The nanobody in this tutorial covers a mixed surface of loops, strands and helices on a DUF3293 domain-containing protein from an Opitutae bacterium. Phenylalanines and prolines offer nonpolar packing there, alongside charged side chains and backbone groups available for hydrogen bonds.

The target sequence is: MTLSPSPSRRGAFFFYADALAKTSMNPAYFETVFLVDPKFVGHPPERFAVITAHNPKDQLLDENENRRLLEKLEESLLDSDKSFFPVTGSSPDGTHKEAGFGISCTLREALCIGMGFNQNAIYWIERENLQVIECSSGKAQDLGSWKDRLRT

The starting nanobody is: QVQLVESGGGLVQAGGSLTLSCVASGRTSSIRRMGWFRQAPGKEREFVAAINWSDGNTNYADSVKGRFTISRDDAKNTVYLQMNSLKPEETAVYYCAANDRRLYSTSTEDYDYWGQGTQVTVSS

In silico complex, binder last:
């Protein structure tokens, strides 16, 4: 599943489509892998979020607009004295990528940051446990281990 | 400038414990992160543990997780490393390090200030 929206196949899945309609998150959020420079990968903070400023509300913007939004996110992190490292969220096939940061913070701070940059979801990692969390509701989906999604 | 002074090193038997201390002096208000690295004979200096000054969040090398604990005392500008269940391969010079940057990293080049080191020797 790419990060681009794709309709599920119709037919025998009508019952499952109703169950999935209870979530407001783009299905691509559940397949994301994380690209991180090797110098940051071995020993992450015990609690951190992965947040991008790209494509607010899941609406694709051009590269220049996304770069400017990412720069604003970085400035906000510096102004609020947060520790962070570069992380790029990627579709598994590599065709869609969103640059962002791993941010040492509390979950409440992570949700505030995500909402402040009009993100529908953020990722939350606590002691290797990875979740995707919808910013508006705080509803979380467990995605397993951070290390299993990590690519160097 | 920031100066870092380690103490608490020494000789201990395998399975034993030690507490290292690192006191920062000088322009300590600029410190954002403090931690510990170690260098065994003939090896590169490697990350052990660090703590962020602003939120107290910690990180550890996998080889020490569960046995070592890093902590801080803000009032004394001091960082402690409690080392339990020590192994002979942890014999090394332990260095205190600090940086004034918010970029999270476990690489030596991202730390601006270093102590002179304290020897820890774990006998079998």
């Amino acid at each position: 599943m790419t990060l681009s929206p794709s309709p599920s196949r119709r037919g025998a899945f009508f019952f499952y489509a109703d169950a999935l309609a209870k979530t407001s998150m783009n299905p691509a959020y559940f397949e994301t892998v994380f690209l991180v420079d090797p110098k940051f990968v071995g020993h992450p903070p015990e609690r951190f979020a992965v947040i991008t400023a790209h494509n607010p509300k899941d609406q694709l913007l051009d590269e220049n607009e996304n770069r400017r939004l990412l720069e604003k996110l970085e400035e906000s992190l510096l102004d609020s004295d947060k520790s962070f490292f570069p992380v790029t969220g990627s579709s598994p096939d590599g065709t869609h990528k969103e640059a962002g940061f791993g941010i040492s913070c509390t979950l409440r701070e992570a949700l505030c940051i995500g909402m402040g940059f009009n993100q529908n979801a953020i990722y939350w990692i606590e002691r290797e446990n990875l979740q995707v969390i919808e910013c508006s509701s705080g509803k979380a989906q467990d995605l397993g281990s951070w290390k299993d999604r990590l690519r160097t | 400038q920031v100066q870092l002074v380690e103490s608490g090193g020494g000789l201990v038997q395998a399975g034993g414990s030690l507490t290292l201390s690192c006191v920062a002096s000088g322009r300590t208000s600029s410190i954002r992160r403090m931690g510990w690295f170690r260098q065994a004979p003939g090896k590169e200096r490697e990350f052990v543990a660090a703590i962020n000054w602003s939120d107290g969040n910690t990180n550890y090398a996998d080889s020490v997780k569960g046995r070592f604990t890093i902590s801080r005392d803000d009032a004394k500008n001091t960082v402690y490393l409690q080392m339990n269940s020590l192994k002979p391969e942890e014999t090394a010079v332990y260095y205190c390090a600090a940086n004034d940057r918010r970029l999270y990293s476990t690489s030596t080049e991202d730390y601006d200030y270093w102590g002179q080191g304290t020897q820890v020797t774990v006998s079998s």

Nothing here is measured in a lab: the structures and the verdict on each change come from a computer prediction of the interface. Residues are numbered sequentially along each chain, not by an antibody scheme, and belong to the nanobody unless marked as the target's. Each round alters the template, the best design so far, and is compared with it.

What happens when R32G in CDR1, N57Q in CDR2 and S107T in CDR3 arrive together? Predicted binding is weaker. In the template, R32 forms a salt bridge with target D81, N57 hydrogen-bonds to target S104 and the backbone of target R47, and S107 only grazes target K39. The variant cannot be placed reliably, and no single substitution can be blamed.

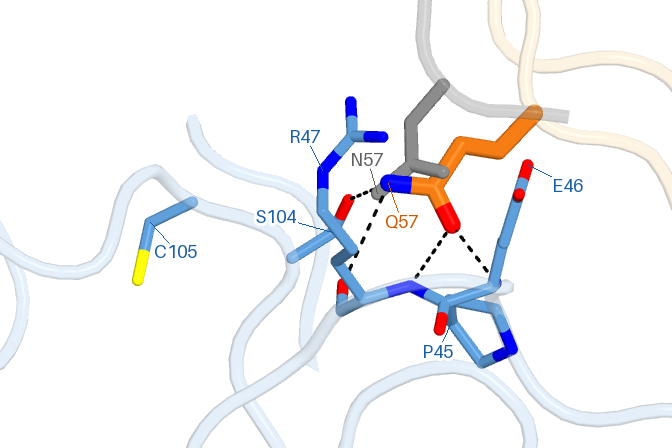
N57Q beside target E46, R47 and S104, with the old side chain gray, the new one orange and target residues blue. These views use one predicted model apiece and draw its polar contacts as dashes; some don't hold up in repeat predictions, and the text doesn't count them.

How does R102F, in CDR3, fare? It gives weaker predicted binding. The arginine packs against target L78 and D81, pairs with the latter's charge, and hydrogen-bonds to the backbone of target L78 and F84. Phenylalanine has neither charge nor side-chain donors, which may be why no convincing complex emerges.

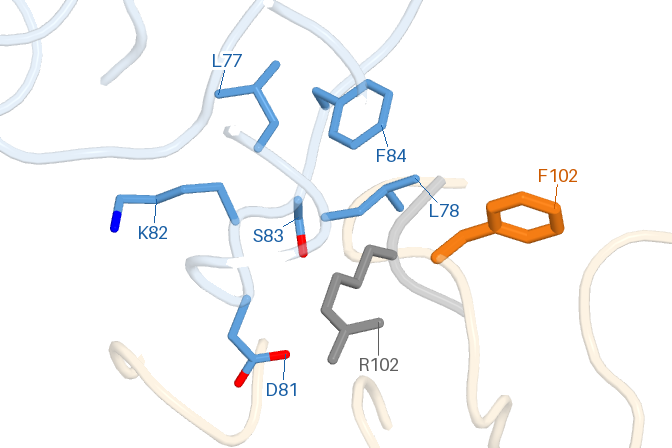
R102F laid onto the template's pose, near target L78, D81 and F84.

What about D55E in CDR2, with Y104I and E109N in CDR3? Predicted binding weakens, so the starting design remains the template. There, D55 hydrogen-bonds to target S104, Y104 lies against target P44, P45, F84 and F85, and E109 brushes target K39. The variant's placement is too uncertain to reveal which change hurts.

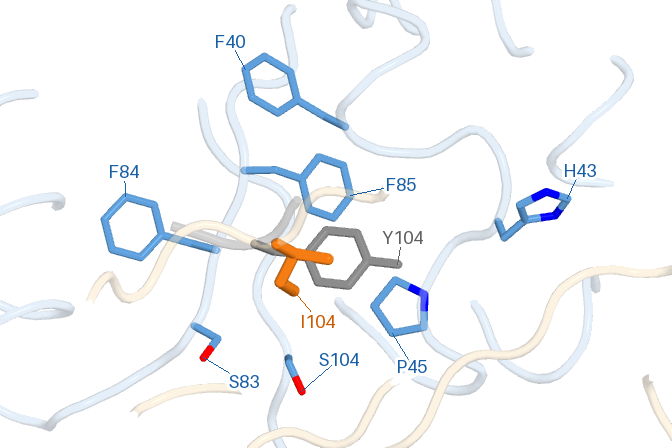
Y104I among target H43, P45, F84 and F85.

And Y104I by itself? Predicted binding is much stronger, and this becomes the template. Isoleucine gives up tyrosine's hydrogen bond to the backbone of target H43 and its contact with target P44. It keeps the backbone pairing with target F84 and packs against target P45, F84, F85 and now S83. A compact, branched hydrophobe probably fits this patch better. The previous setback evidently depends on D55E, E109N or both.

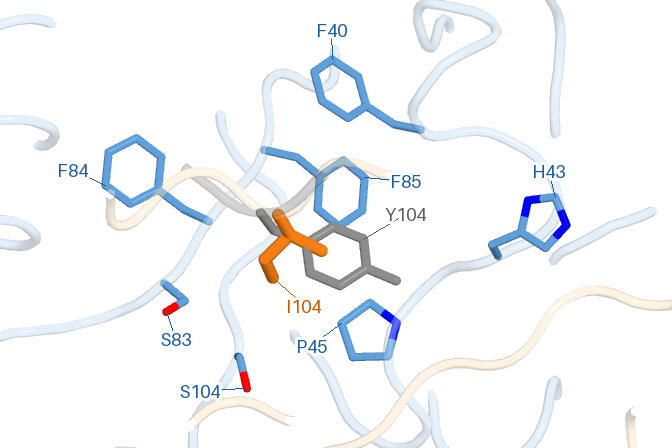
Y104I with target P45, S83, F84 and F85.

What does I104Q do at the same position? It makes predicted binding far weaker, with no dependable pose. Glutamine would bring a polar amide to where isoleucine meets target P45, F84 and F85, a poor chemical match for those nonpolar rings.

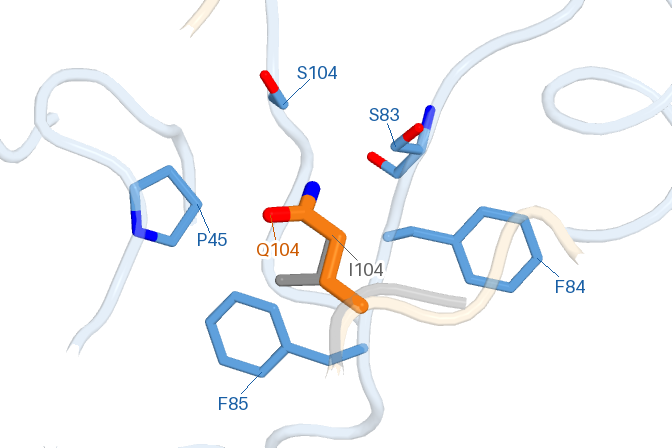
I104Q facing target P45, F84 and F85.

Back at the CDR3 arginine, what comes of R102Y? Much weaker predicted binding follows, and the docking becomes uncertain. Tyrosine can donate a hydrogen bond, but it cannot replace the salt bridge to target D81, and its rigid ring may fit poorly along target L78 and K82.

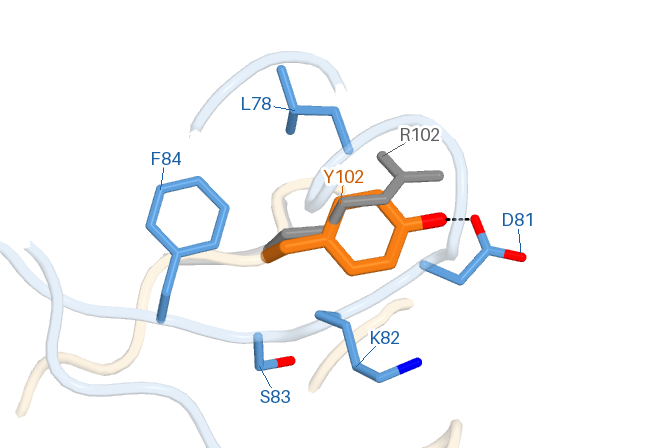
R102Y next to target L78, D81 and K82.

What if R32D in CDR1 joins N99S and T106P in CDR3? Predicted binding is stronger, and all three carry forward. Position 32 trades its salt bridge with target D81 for a hydrogen bond to target S83, while position 99 has no lasting target contact before or after. Proline, lacking a backbone NH and a hydroxyl, loses threonine's hydrogen bonds to target K39 but rests against target K39, F40 and H43. L103 also gains contact with target F85. The added packing may help, though no substitution is isolated.

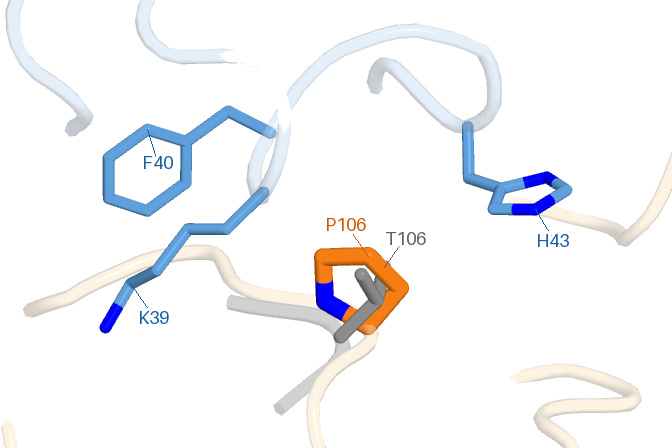
T106P alongside target K39, F40 and H43.

Where does D32N lead? It leads to stronger predicted binding and a new template. The hydrogen bond to target S83 disappears, while N57 gains one to the backbone of target E46. Because N32 makes no persistent contact, the benefit may come from removing a negative charge near target D81.

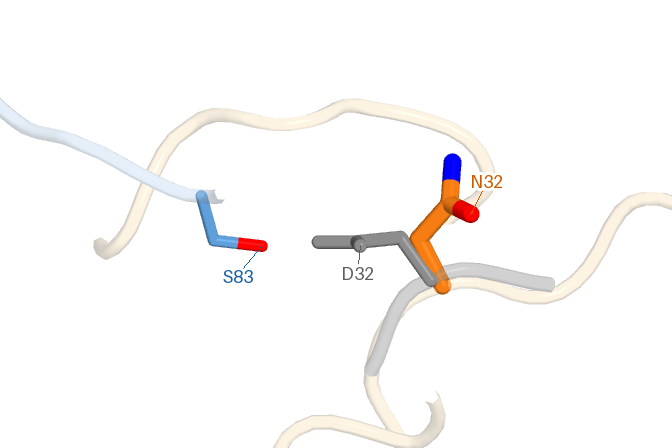
D32N shown with target S83.

How does the design respond to R102L? Predicted binding becomes far weaker, and no trustworthy pose remains. Leucine can mimic the hydrocarbon stretch of arginine, which lies along target L78, D81, K82 and F84, but not the charged tip that pairs with target D81. Nonpolar contact alone seems insufficient.

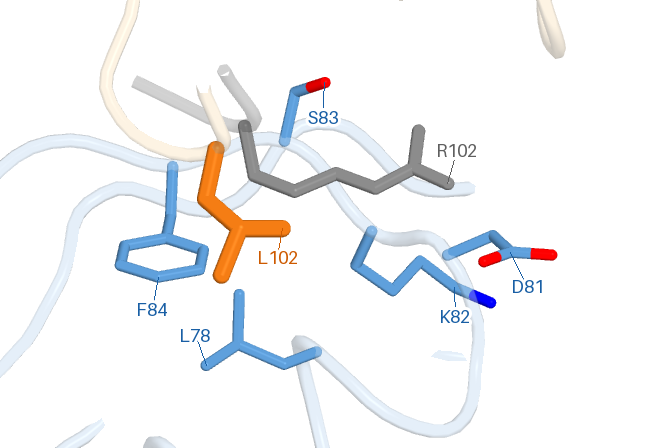
R102L overlaid on the template's pose, with target L78, D81, K82 and F84.

What follows from N52H, S54N and T58Q, all in CDR2? Predicted binding strengthens, and the template takes all three. H52 keeps the hydrogen bond to target S104 and adds packing against target P45. N54 bonds to the backbone of target D81, a residue serine hardly reaches. Q58 retains the backbone pairing with target E46, which needs no particular side chain. Elsewhere, N32 bonds to target S83, and P106 loses contact with target K39 and F40. Credit belongs to the set.

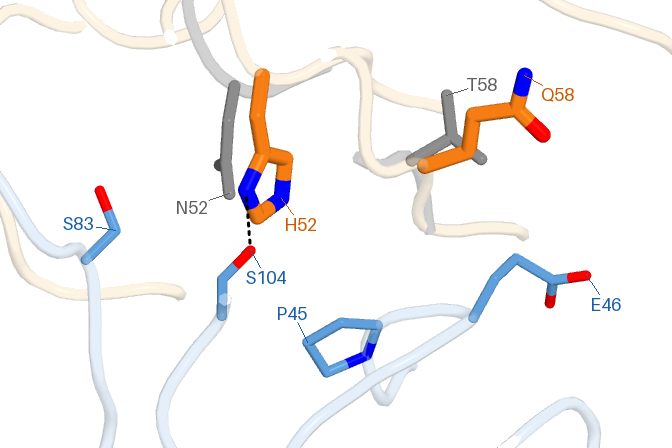
T58Q and N52H near target P45, E46, S83 and S104.

Suppose N57S in CDR2 comes with R102F and L103S in CDR3: what then? Predicted binding is much weaker, and the model cannot settle on a complex. The substitutions disturb N57's hydrogen bonds, R102's salt bridge and L103's packing against target F40 and F85, so any or all could contribute.

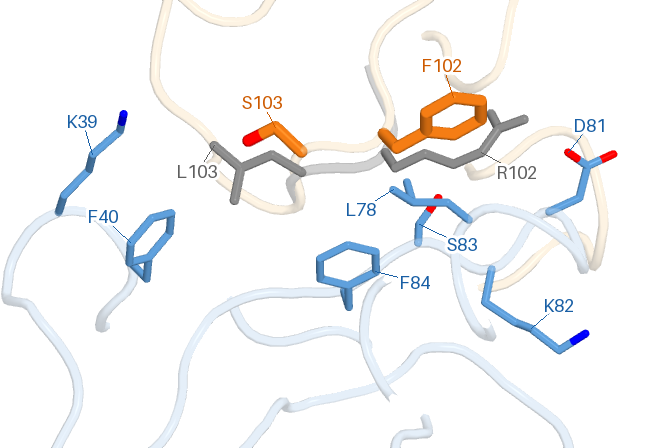
R102F and L103S laid onto the template's pose, near target F40, L78, D81 and F84.

What is the effect of G56E in CDR2 plus S105K and P106T in CDR3? The result is far weaker predicted binding. Yet position 56 still skims target R47, 105 still meets target F40, and 106 still meets target H43. L103 shifts from target F85 to target F84, and R33 replaces N32 in bonding to target S83. These modest changes do not explain so large a drop.

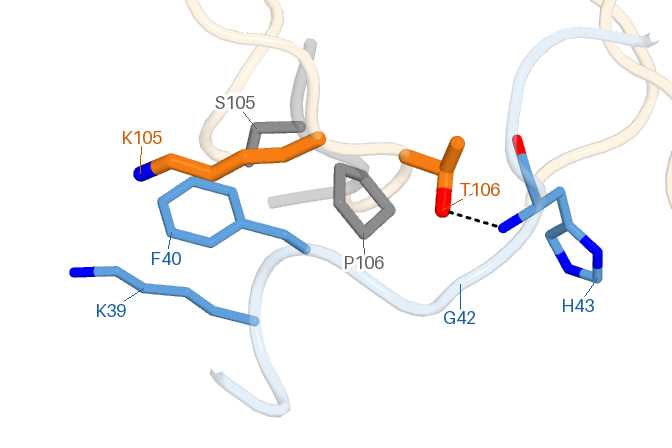
P106T and S105K beside target K39, F40 and H43.

How about N59Y in CDR2, together with R102K and P106Q in CDR3? Predicted binding weakens greatly. Y59 stays against target P45 but loses the hydrogen bond to the backbone of target H43. K102, though still positive, bonds to the backbone of target L78 and S80 instead of pairing with target D81 and F84. H52 also lets go of target P45 and S104. New hydrogen bonds from Q106 to target K39 and H43, and from CDR2 to target S83, apparently cannot compensate.

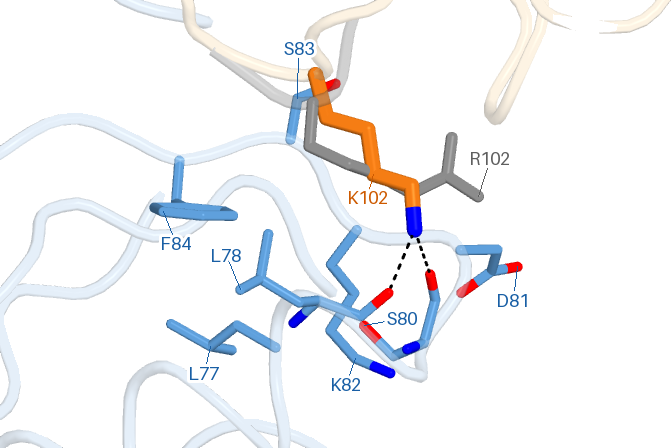
R102K among target L78, S80, D81 and F84.

What does N57S do alone? Predicted binding is far weaker, with no reliable placement. Asparagine's amide can both donate and accept hydrogen bonds, and here it links target S104 with the backbone of target E46 and R47. Serine is probably too short to span that network.

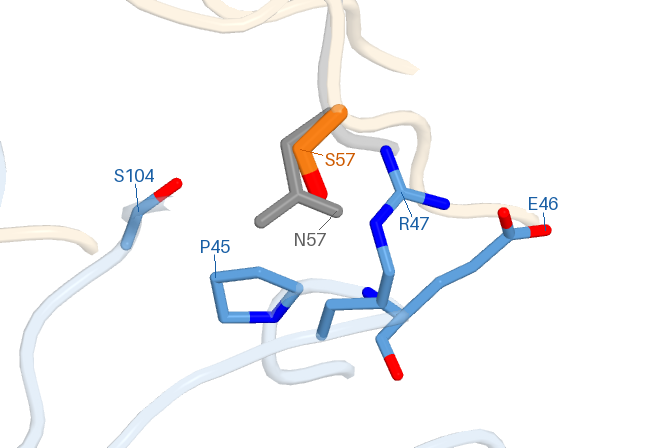
N57S with target P45, E46, R47 and S104.

What if N57S is combined with H52N and R102Y? This too gives much weaker predicted binding and an unresolved complex. H52N removes the ring that meets target P45, but its own effect is hidden, since N57S and R102Y are each damaging as single substitutions.

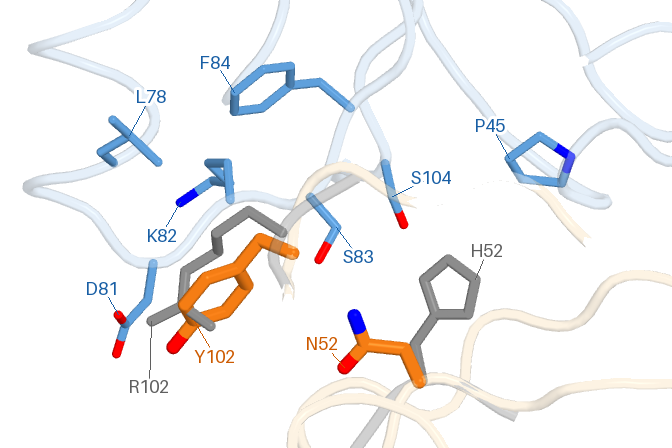
R102Y and H52N superimposed on the template's pose, near target P45, D81, F84 and S104.

How does N59I play out in CDR2? Predicted binding ends up far weaker. Isoleucine packs against target H43 and P45 but cannot make asparagine's hydrogen bond to the backbone of target H43, and H52 loses touch with target P45. N59Y forfeits the same bond, suggesting that it matters more here than nonpolar bulk.

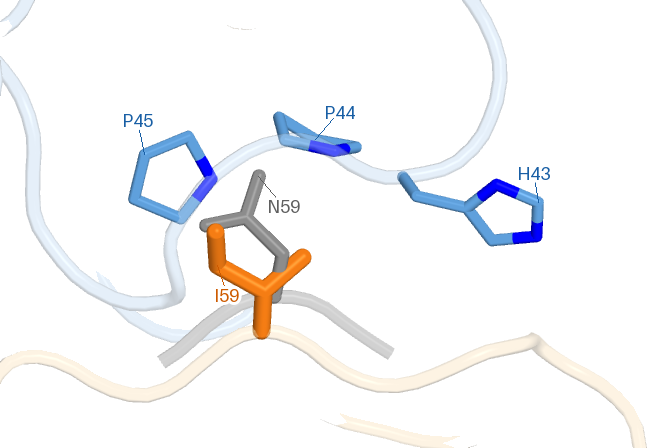
N59I against target H43, P44 and P45.

The best design is the template from the tenth round, whose predicted binding is much stronger than the starting nanobody's. Its net substitutions are R32N, N52H, S54N, T58Q, N99S, Y104I and T106P.

Its sequence is: QVQLVESGGGLVQAGGSLTLSCVASGRTSSINRMGWFRQAPGKEREFVAAIHWNDGNQNYADSVKGRFTISRDDAKNTVYLQMNSLKPEETAVYYCAASDRRLISPSTEDYDYWGQGTQVTVSS

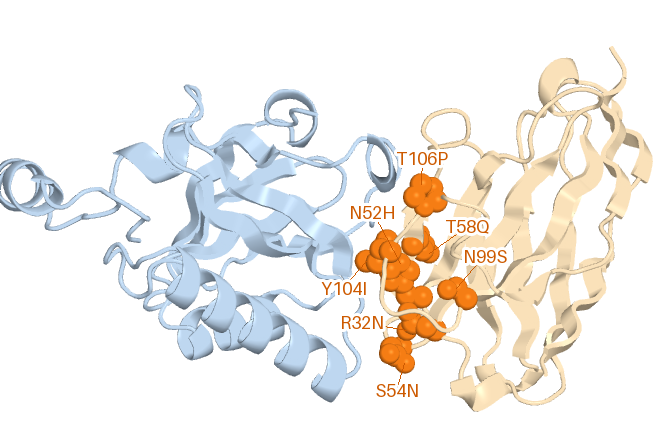
The whole final complex, with the target pale blue, the nanobody pale orange and side chains that differ from the start as orange spheres.

Against this target, the predictions favor an interface carried by CDR3 and CDR2. In CDR3, they prefer arginine at 102, paired with target D81, and a compact hydrophobe, isoleucine, at 104 against target P45, F84 and F85. In CDR2, they favor asparagines at 57 and 59 to hydrogen-bond with the target backbone. At 32 in CDR1, neutral asparagine does better than aspartate. H52, N54, Q58, S99 and P106 are supported only in groups, and the salt bridges from D62 to target K147, K65 to target E46 and E128, and D110 to target K39 are untested. The predictions argue against an aromatic residue or leucine at 102, glutamine or tyrosine at 104, serine at 57, and trading the hydrogen bond at 59 for nonpolar packing.